# Reading the interface of a minibinder against HPr

A methionine on one helix of the phosphocarrier protein HPr from Enterococcus faecalis offers a flexible, nonpolar side chain for a binder to surround. Here it faces an 80-residue minibinder.

Target sequence: MEKKEFHIVAETGIHARPATLLVQTASKFNSDINLEYKGKSVNLKSIMGVMSLGVGQGSDVTITVDGADEAEGMAAIVETLQKEGLAE

Starting binder: QNYPDSMFSAAEKAASLAKLERIASAVLRKIEAGEYYDALDLIDAGRRYAANQPVPQSLRRLFLDTLDYFEGVSLERMAQ

Predicted complex (target, then binder):
């Protein structure tokens, strides 16, 4: 299991565009991928789940990737977050 | 048309979320496949569902915002 914390810097937080980019990235992998915020955990492959979490700018979140492709999955999520300016 | 979240049990909220998820995911799959006319058709169907079915207000707002974003993406890519 890969587990990392992220500080969200995206101006809108994790809303429409950031949520879509993360879901598209996560959906490429077979691992179970979850996003946790304020003690609530959602499937990062679920666009409505991610939208419902209500992550704002400046929030700290935890992403877990658990499965055979967990290393590749986490690396892709980190790349998306950094490349798109969503987290530091 | 506006259904306060308090009108729904936890199970009803979960079922509503699952239905909205199926619609939003179907739209996203069409966008990923470059099938933008199909994506727009599904967006319109999703809006009709949210207008005609009892959906918790908070979920309805998030869902319609998501569909508006998907519509913008679809129209932008069709113009290129």
């Amino acid at each position: 299991m890969e587990k990392k914390e992220f500080h969200i810097v995206a101006e809108t937080g994790i809303h429409a565009r950031p949520a879509t980019l993360l879901v598209q990235t996560a959906s490429k992998f077979n691992s179970d991928i979850n996003l946790e915020y304020k003690g609530k955990s959602v499937n990062l492959k679920s666009i409505m789940g991610v939208m419902s979490l209500g992550v704002g700018q400046g929030s700290d979140v935890t992403i877990t990737v658990d499965g055979a492709d967990e290393a590749e999955g986490m690396a892709a999520i980190v790349e998306t977050l950094q490349k798109e300016g969503l987290a530091e | 048309q506006n259904y306060p979240d308090s009108m729904f049990s936890a199970a009803e909220k979960a079922a509503s979320l699952a239905k909205l998820e199926r619609i939003a995911s179907a739209v996203l799959r069409k966008i990923e496949a470059g099938e933008y006319y199909d994506a727009l058709d599904l967006i319109d169907a999703g809006r009709r569902y949210a207008a005609n079915q009892p959906v918790p207000q908070s979920l309805r707002r998030l869902f319609l915002d998501t569909l508006d974003y998907f519509e913008g993406v679809s129209l932008e890519r069709m113009a290129q």

That methionine is the target's Met48, approached by binder helices 1 and 3. All structures and binding effects described here are inferred by computation, not observed in experiments.

## 1. L28Y+Y69N

Binder Leu28, on helix 1, touches target Gln24, while Tyr69, on helix 3, lies against target Ala16, Arg17 and Thr20. What happens when the first grows and the second shrinks?

Result: Computed binding goes down sharply from the start. The binder cannot be placed reliably, and neither mutation can be blamed alone.

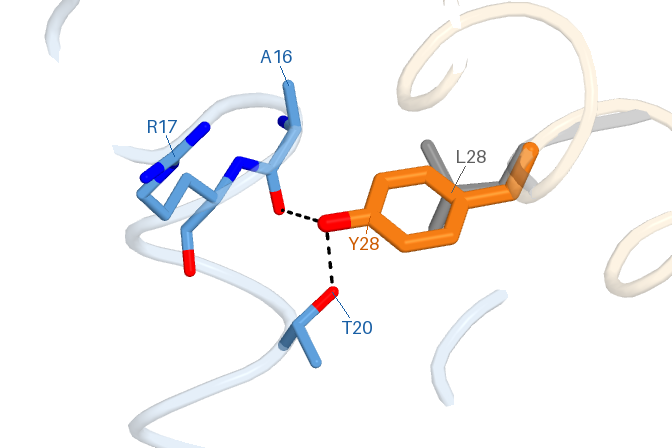
L28Y (old side chain gray, new orange), with the old binder overlaid on the new pose and target Ala16, Arg17 and Thr20 in blue. These views use one predicted model apiece and draw its polar contacts as dashes; the text counts only contacts that most of the models share.

## 2. Y69D

Can aspartate replace binder Tyr69 against target Ala16, Arg17 and Thr20?

Result: Predicted affinity is much lower. Asp69 still meets target Ala16 and Arg17 and hydrogen-bonds to the latter's backbone, but loses Thr20. Partly burying a charge may cost more than that bond returns.

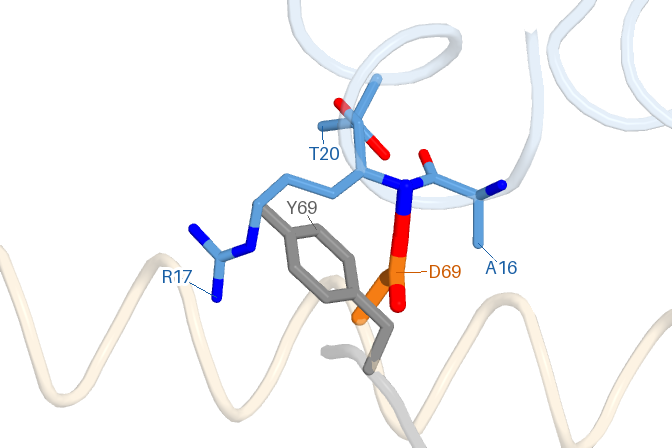
Y69D beside target Ala16, Arg17 and Thr20.

## 3. L28Y+F70H

Binder Leu28 contacts target Gln24, and Phe70, on helix 3, rests on target Thr20. How do polar rings fare at both positions?

Result: The mutant comes out far behind in the prediction. No dependable binding arrangement emerges, so contacts cannot explain the loss.

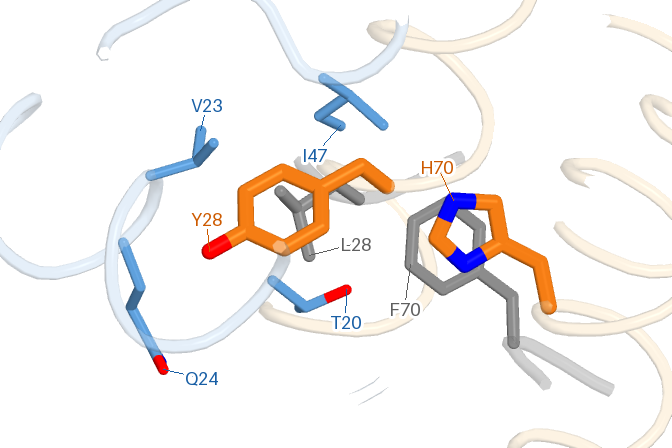
L28Y+F70H with target Thr20, Val23, Gln24 and Ile47.

## 4. E21L+D65L

Binder Glu21, on helix 1, hydrogen-bonds to target Ser46 and the backbone of Ile47 and Met48. Binder Asp65 has no lasting target contact. What if both become leucine?

Result: The modelled interface deteriorates severely, and the binder's placement is uncertain. Leucine cannot make glutamate's hydrogen bonds, a likely cause, although the mutations are not separated.

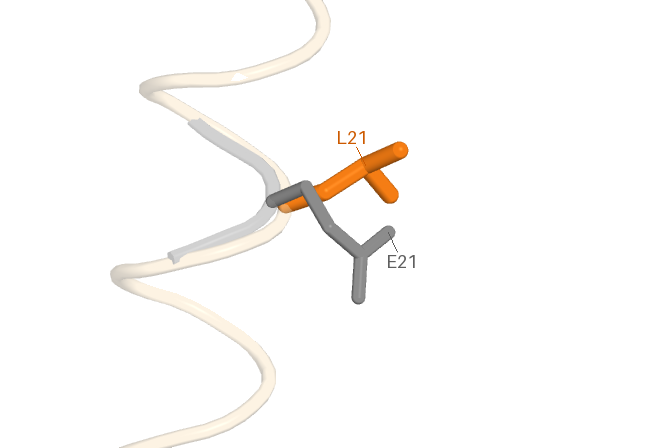
E21L, with the old binder overlaid on the new pose and no target residue near enough to draw.

## 5. D65T+F70S

Binder Asp65 lacks a steady partner, while Phe70 meets target Thr20. What do small hydroxyl side chains do here?

Result: Computed binding goes down. Thr65 only grazes target Met51, and Ser70 hardly reaches target Thr20. Losing the ring's broad surface may be responsible.

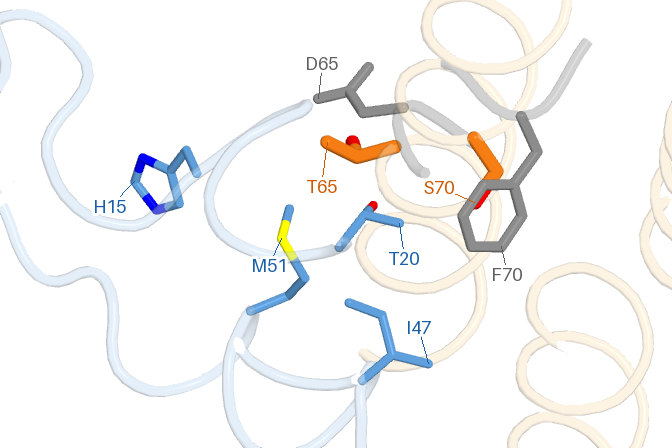
D65T+F70S with target His15, Thr20, Ile47 and Met51.

## 6. L17E

Binder Leu17, on helix 1, leans on target Met48. How does glutamate compare?

Result: Predicted affinity is lower. Glu17 keeps that contact and adds a hydrogen bond to the backbone of target Gly49, while binder Leu62 loses target Ser52. A charge probably suits the methionine's nonpolar surroundings poorly.

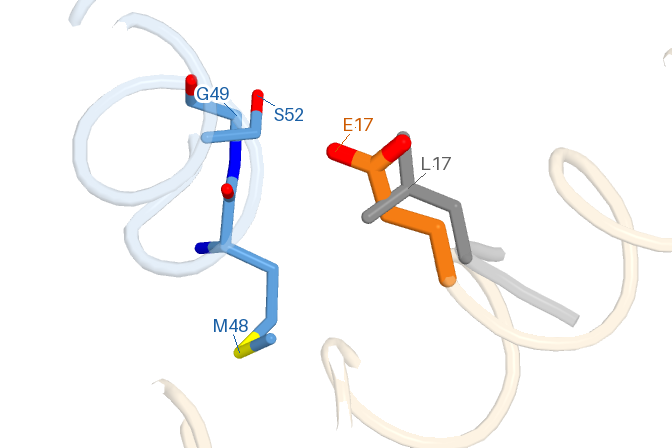
L17E beside target Met48, Gly49 and Ser52.

## 7. L17F

How does phenylalanine compare with binder Leu17 against target Met48?

Result: This mutant comes out ahead in the prediction and becomes the best design so far, so L17F is carried forward. Phe17 covers target Met48 and Gly49, where glycine's lack of a side chain plausibly leaves room for a ring. Elsewhere, binder Glu32 gains contact with target Gln24, while binder Tyr69 and Phe70 ease off target Thr20.

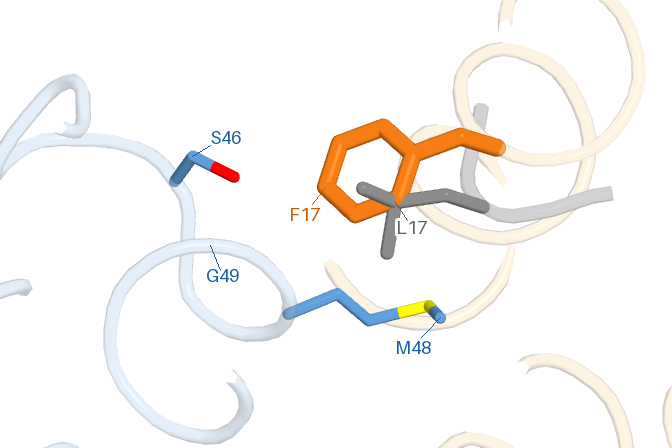
L17F beside target Ser46, Met48 and Gly49.

## 8. E32S+Y69G

Binder Glu32, on helix 1, hydrogen-bonds to target Gln24, and Tyr69 touches target Ala16 and Arg17. What follows from trimming both?

Result: Computed binding is about unchanged, and neither mutation is kept. Ser32 preserves the hydrogen bond, while Gly69 merely brushes the target. The ring appears dispensable here, perhaps offset by new contacts such as binder Asp65 with target His15.

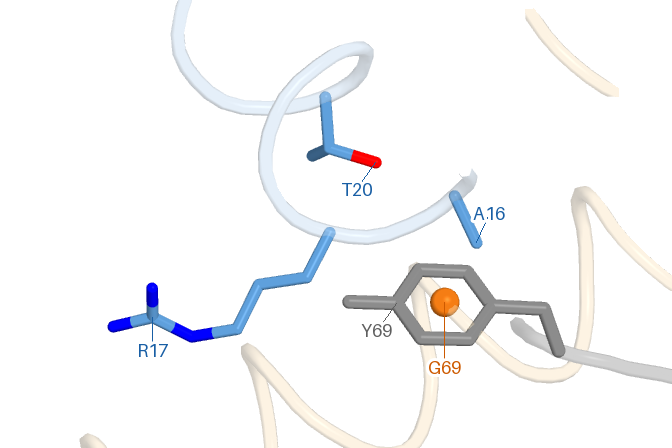
Y69G with target Ala16, Arg17 and Thr20.

## 9. L28S+F70N

Binder Leu28 now sits against target Thr20 and Gln24, while Phe70 skims target Thr20 and Ile47. Can smaller polar residues take over?

Result: Predicted affinity is far lower. Ser28 scarcely reaches target Gln24, and Asn70 only grazes target Thr20. Lost nonpolar packing is the likely reason.

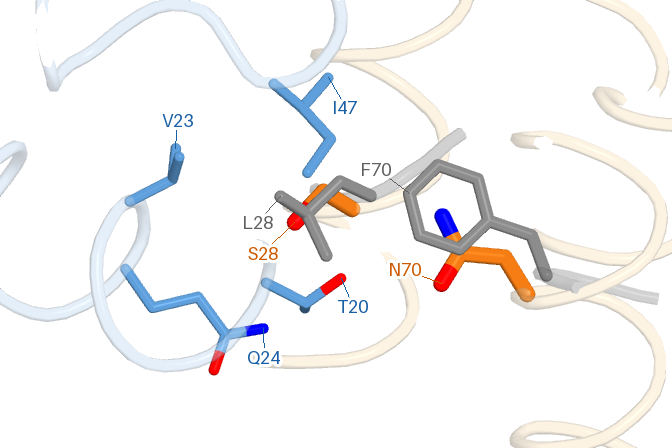
L28S+F70N with target Thr20, Val23, Gln24 and Ile47.

## 10. L28S+E32L

Binder Leu28 contacts target Thr20 and Gln24, and binder Glu32 bonds to that glutamine. What if serine takes position 28 and leucine position 32?

Result: The modelled interface deteriorates. Ser28 touches target Thr20, and Leu32 meets target Thr20 and Leu21. Neither holds Gln24, and the new contacts apparently do not compensate.

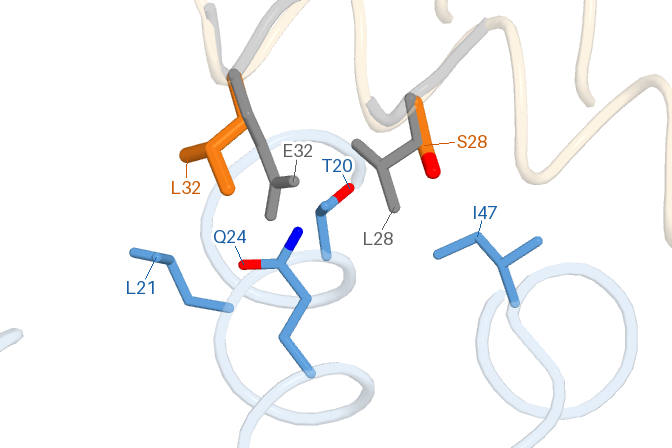
L28S+E32L near target Thr20, Leu21, Gln24 and Ile47, with the old binder overlaid on the new pose.

## 11. L20Y+E32S

Binder Leu20, on helix 1, flanks target Met48, and Glu32 bonds to target Gln24. How do tyrosine and serine fare?

Result: They come out behind in the prediction. Ser32 retains the bond, but Tyr20 makes only glancing contact with Met48. Since E32S also appears in the neutral mutant 8, the bulky tyrosine is the likelier cause.

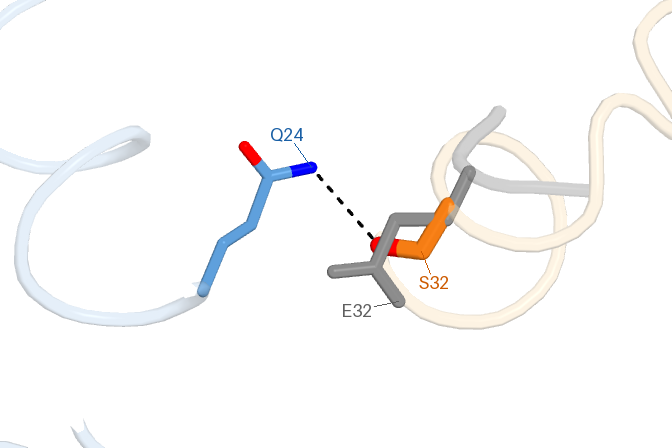
E32S beside target Gln24.

## 12. E21F+L28T

Binder Glu21 bonds to target Ser46 and the adjoining backbone, while Leu28 meets target Thr20 and Gln24. What do phenylalanine and threonine bring?

Result: Computed binding goes down steeply, with no trustworthy placement of the binder. Lost hydrogen bonds and reduced packing could both contribute.

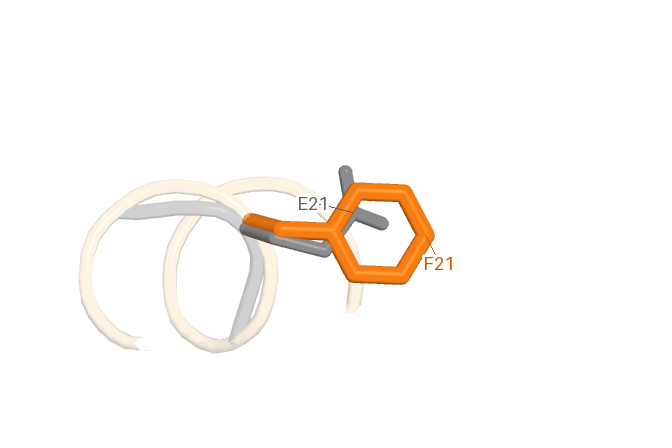
E21F, with the old binder overlaid on the new pose and no target residue within drawing range.

## 13. E21Y+Y69W

Can tyrosine assume binder Glu21's bonds around target Ser46, while tryptophan replaces Tyr69 against target Ala16 and Arg17?

Result: The pair comes out far behind in the prediction, and the binding geometry is unresolved. A hydroxyl on a large ring is probably a poor substitute for a carboxylate, though tryptophan may share the blame.

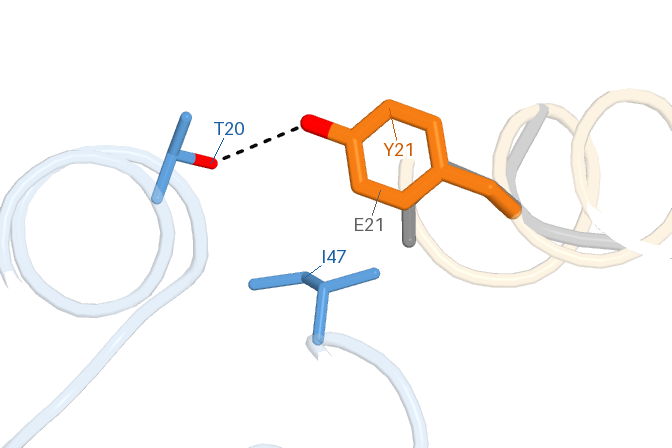
E21Y near target Thr20 and Ile47, with the old binder overlaid on the new pose.

## 14. E21L+L28Q

Binder Glu21 makes polar contacts around target Ser46, and Leu28 presses on target Thr20 and Gln24. What if the first turns nonpolar and the second polar?

Result: Predicted affinity is much lower, and the model settles on no reliable complex. Every mutant lacking an acid at binder position 21 shares this fate, suggesting that the acid matters, although each carries a second mutation.

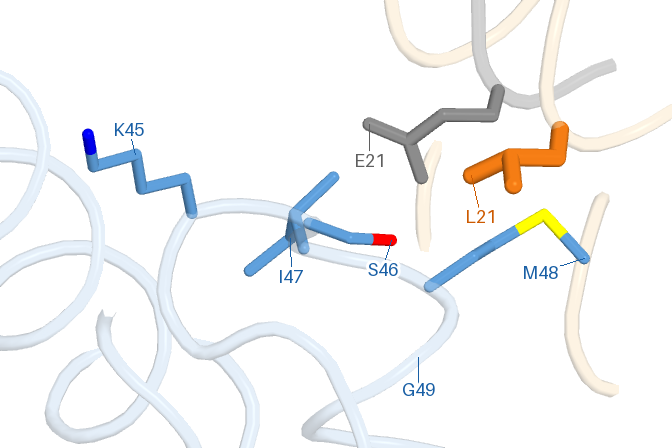
E21L with target Lys45, Ser46, Ile47, Met48 and Gly49.

## 15. L20V+E21D

Binder Leu20 touches target Met48, and Glu21 bonds to target Ser46 and the backbone of Ile47 and Met48. What happens when each loses one carbon?

Result: The modelled interface improves, and both mutations join L17F in the best design so far. Val20 and Asp21 both touch target Met48, and Asp21 bonds to Ser46 and the Met48 backbone. The shorter pair may fit more snugly while keeping a carboxylate at the start of the target helix, where backbone NH groups are free to donate hydrogen bonds.

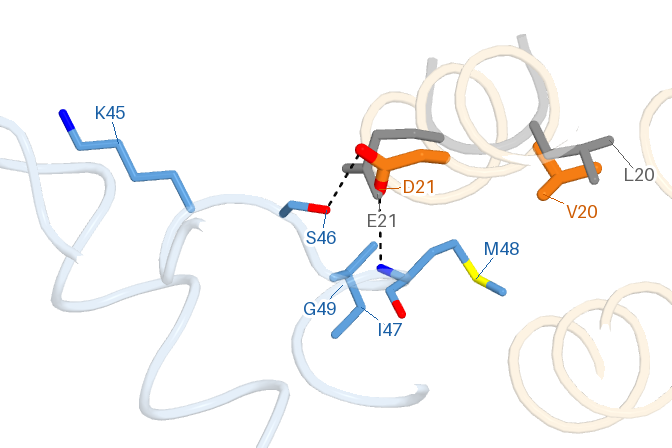
L20V+E21D with target Lys45, Ser46, Ile47, Met48 and Gly49.

## 16. L62N+F70Y

On helix 3, binder Leu62 contacts target Met48, Met51 and Ser52, and Phe70 now rests on target Ile47. What does adding polar groups at both positions do?

Result: Computed binding goes up, and both mutations are kept. Asn62 touches target Met51 and hydrogen-bonds to its backbone, while Tyr70 lies against target Thr20 and bonds to it. Each polar group finds a partner, which may explain the gain, but their shares are unknown.

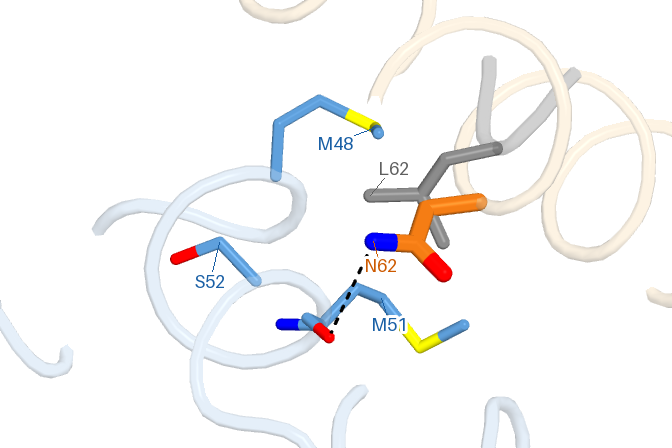
L62N beside target Met48, Met51 and Ser52.

## What HPr wants from a binder

The best design overall carries L17F+L20V+E21D+L62N+F70Y. Its interface is modelled with confidence, and its predicted affinity is far higher than the start's.

Final binder: QNYPDSMFSAAEKAASFAKVDRIASAVLRKIEAGEYYDALDLIDAGRRYAANQPVPQSLRRNFLDTLDYYEGVSLERMAQ

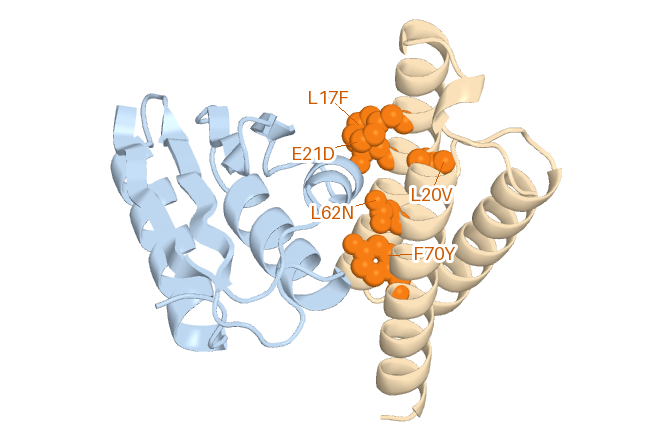
The final complex, with the target pale blue, the binder pale orange and side chains that differ from the start as orange spheres.

The predictions favor nonpolar packing around target Met48, supplied by binder Phe17, Ala24 and Phe63. They also favor an acid at binder position 21, best as aspartate paired with Val20. In the final model it bonds to target Ser46 and the backbone of both Ile47 and Met48.

Toward target Thr20 and Gln24, the favored binder residues are leucine at 28, a hydrogen-bonding side chain at 32 and tyrosine at 70, the last together with an Asn62 that reaches the backbone of target Met51. Binder Tyr69 covers target Ala16 and Arg17 but appears less essential.

The predictions argue against acids at binder positions 17 and 69, even when they add a hydrogen bond. On the less direct evidence of paired mutations, they also disfavor removing the acid at 21, replacing Leu28, putting a bulky ring at 20 or placing smaller polar residues at 70.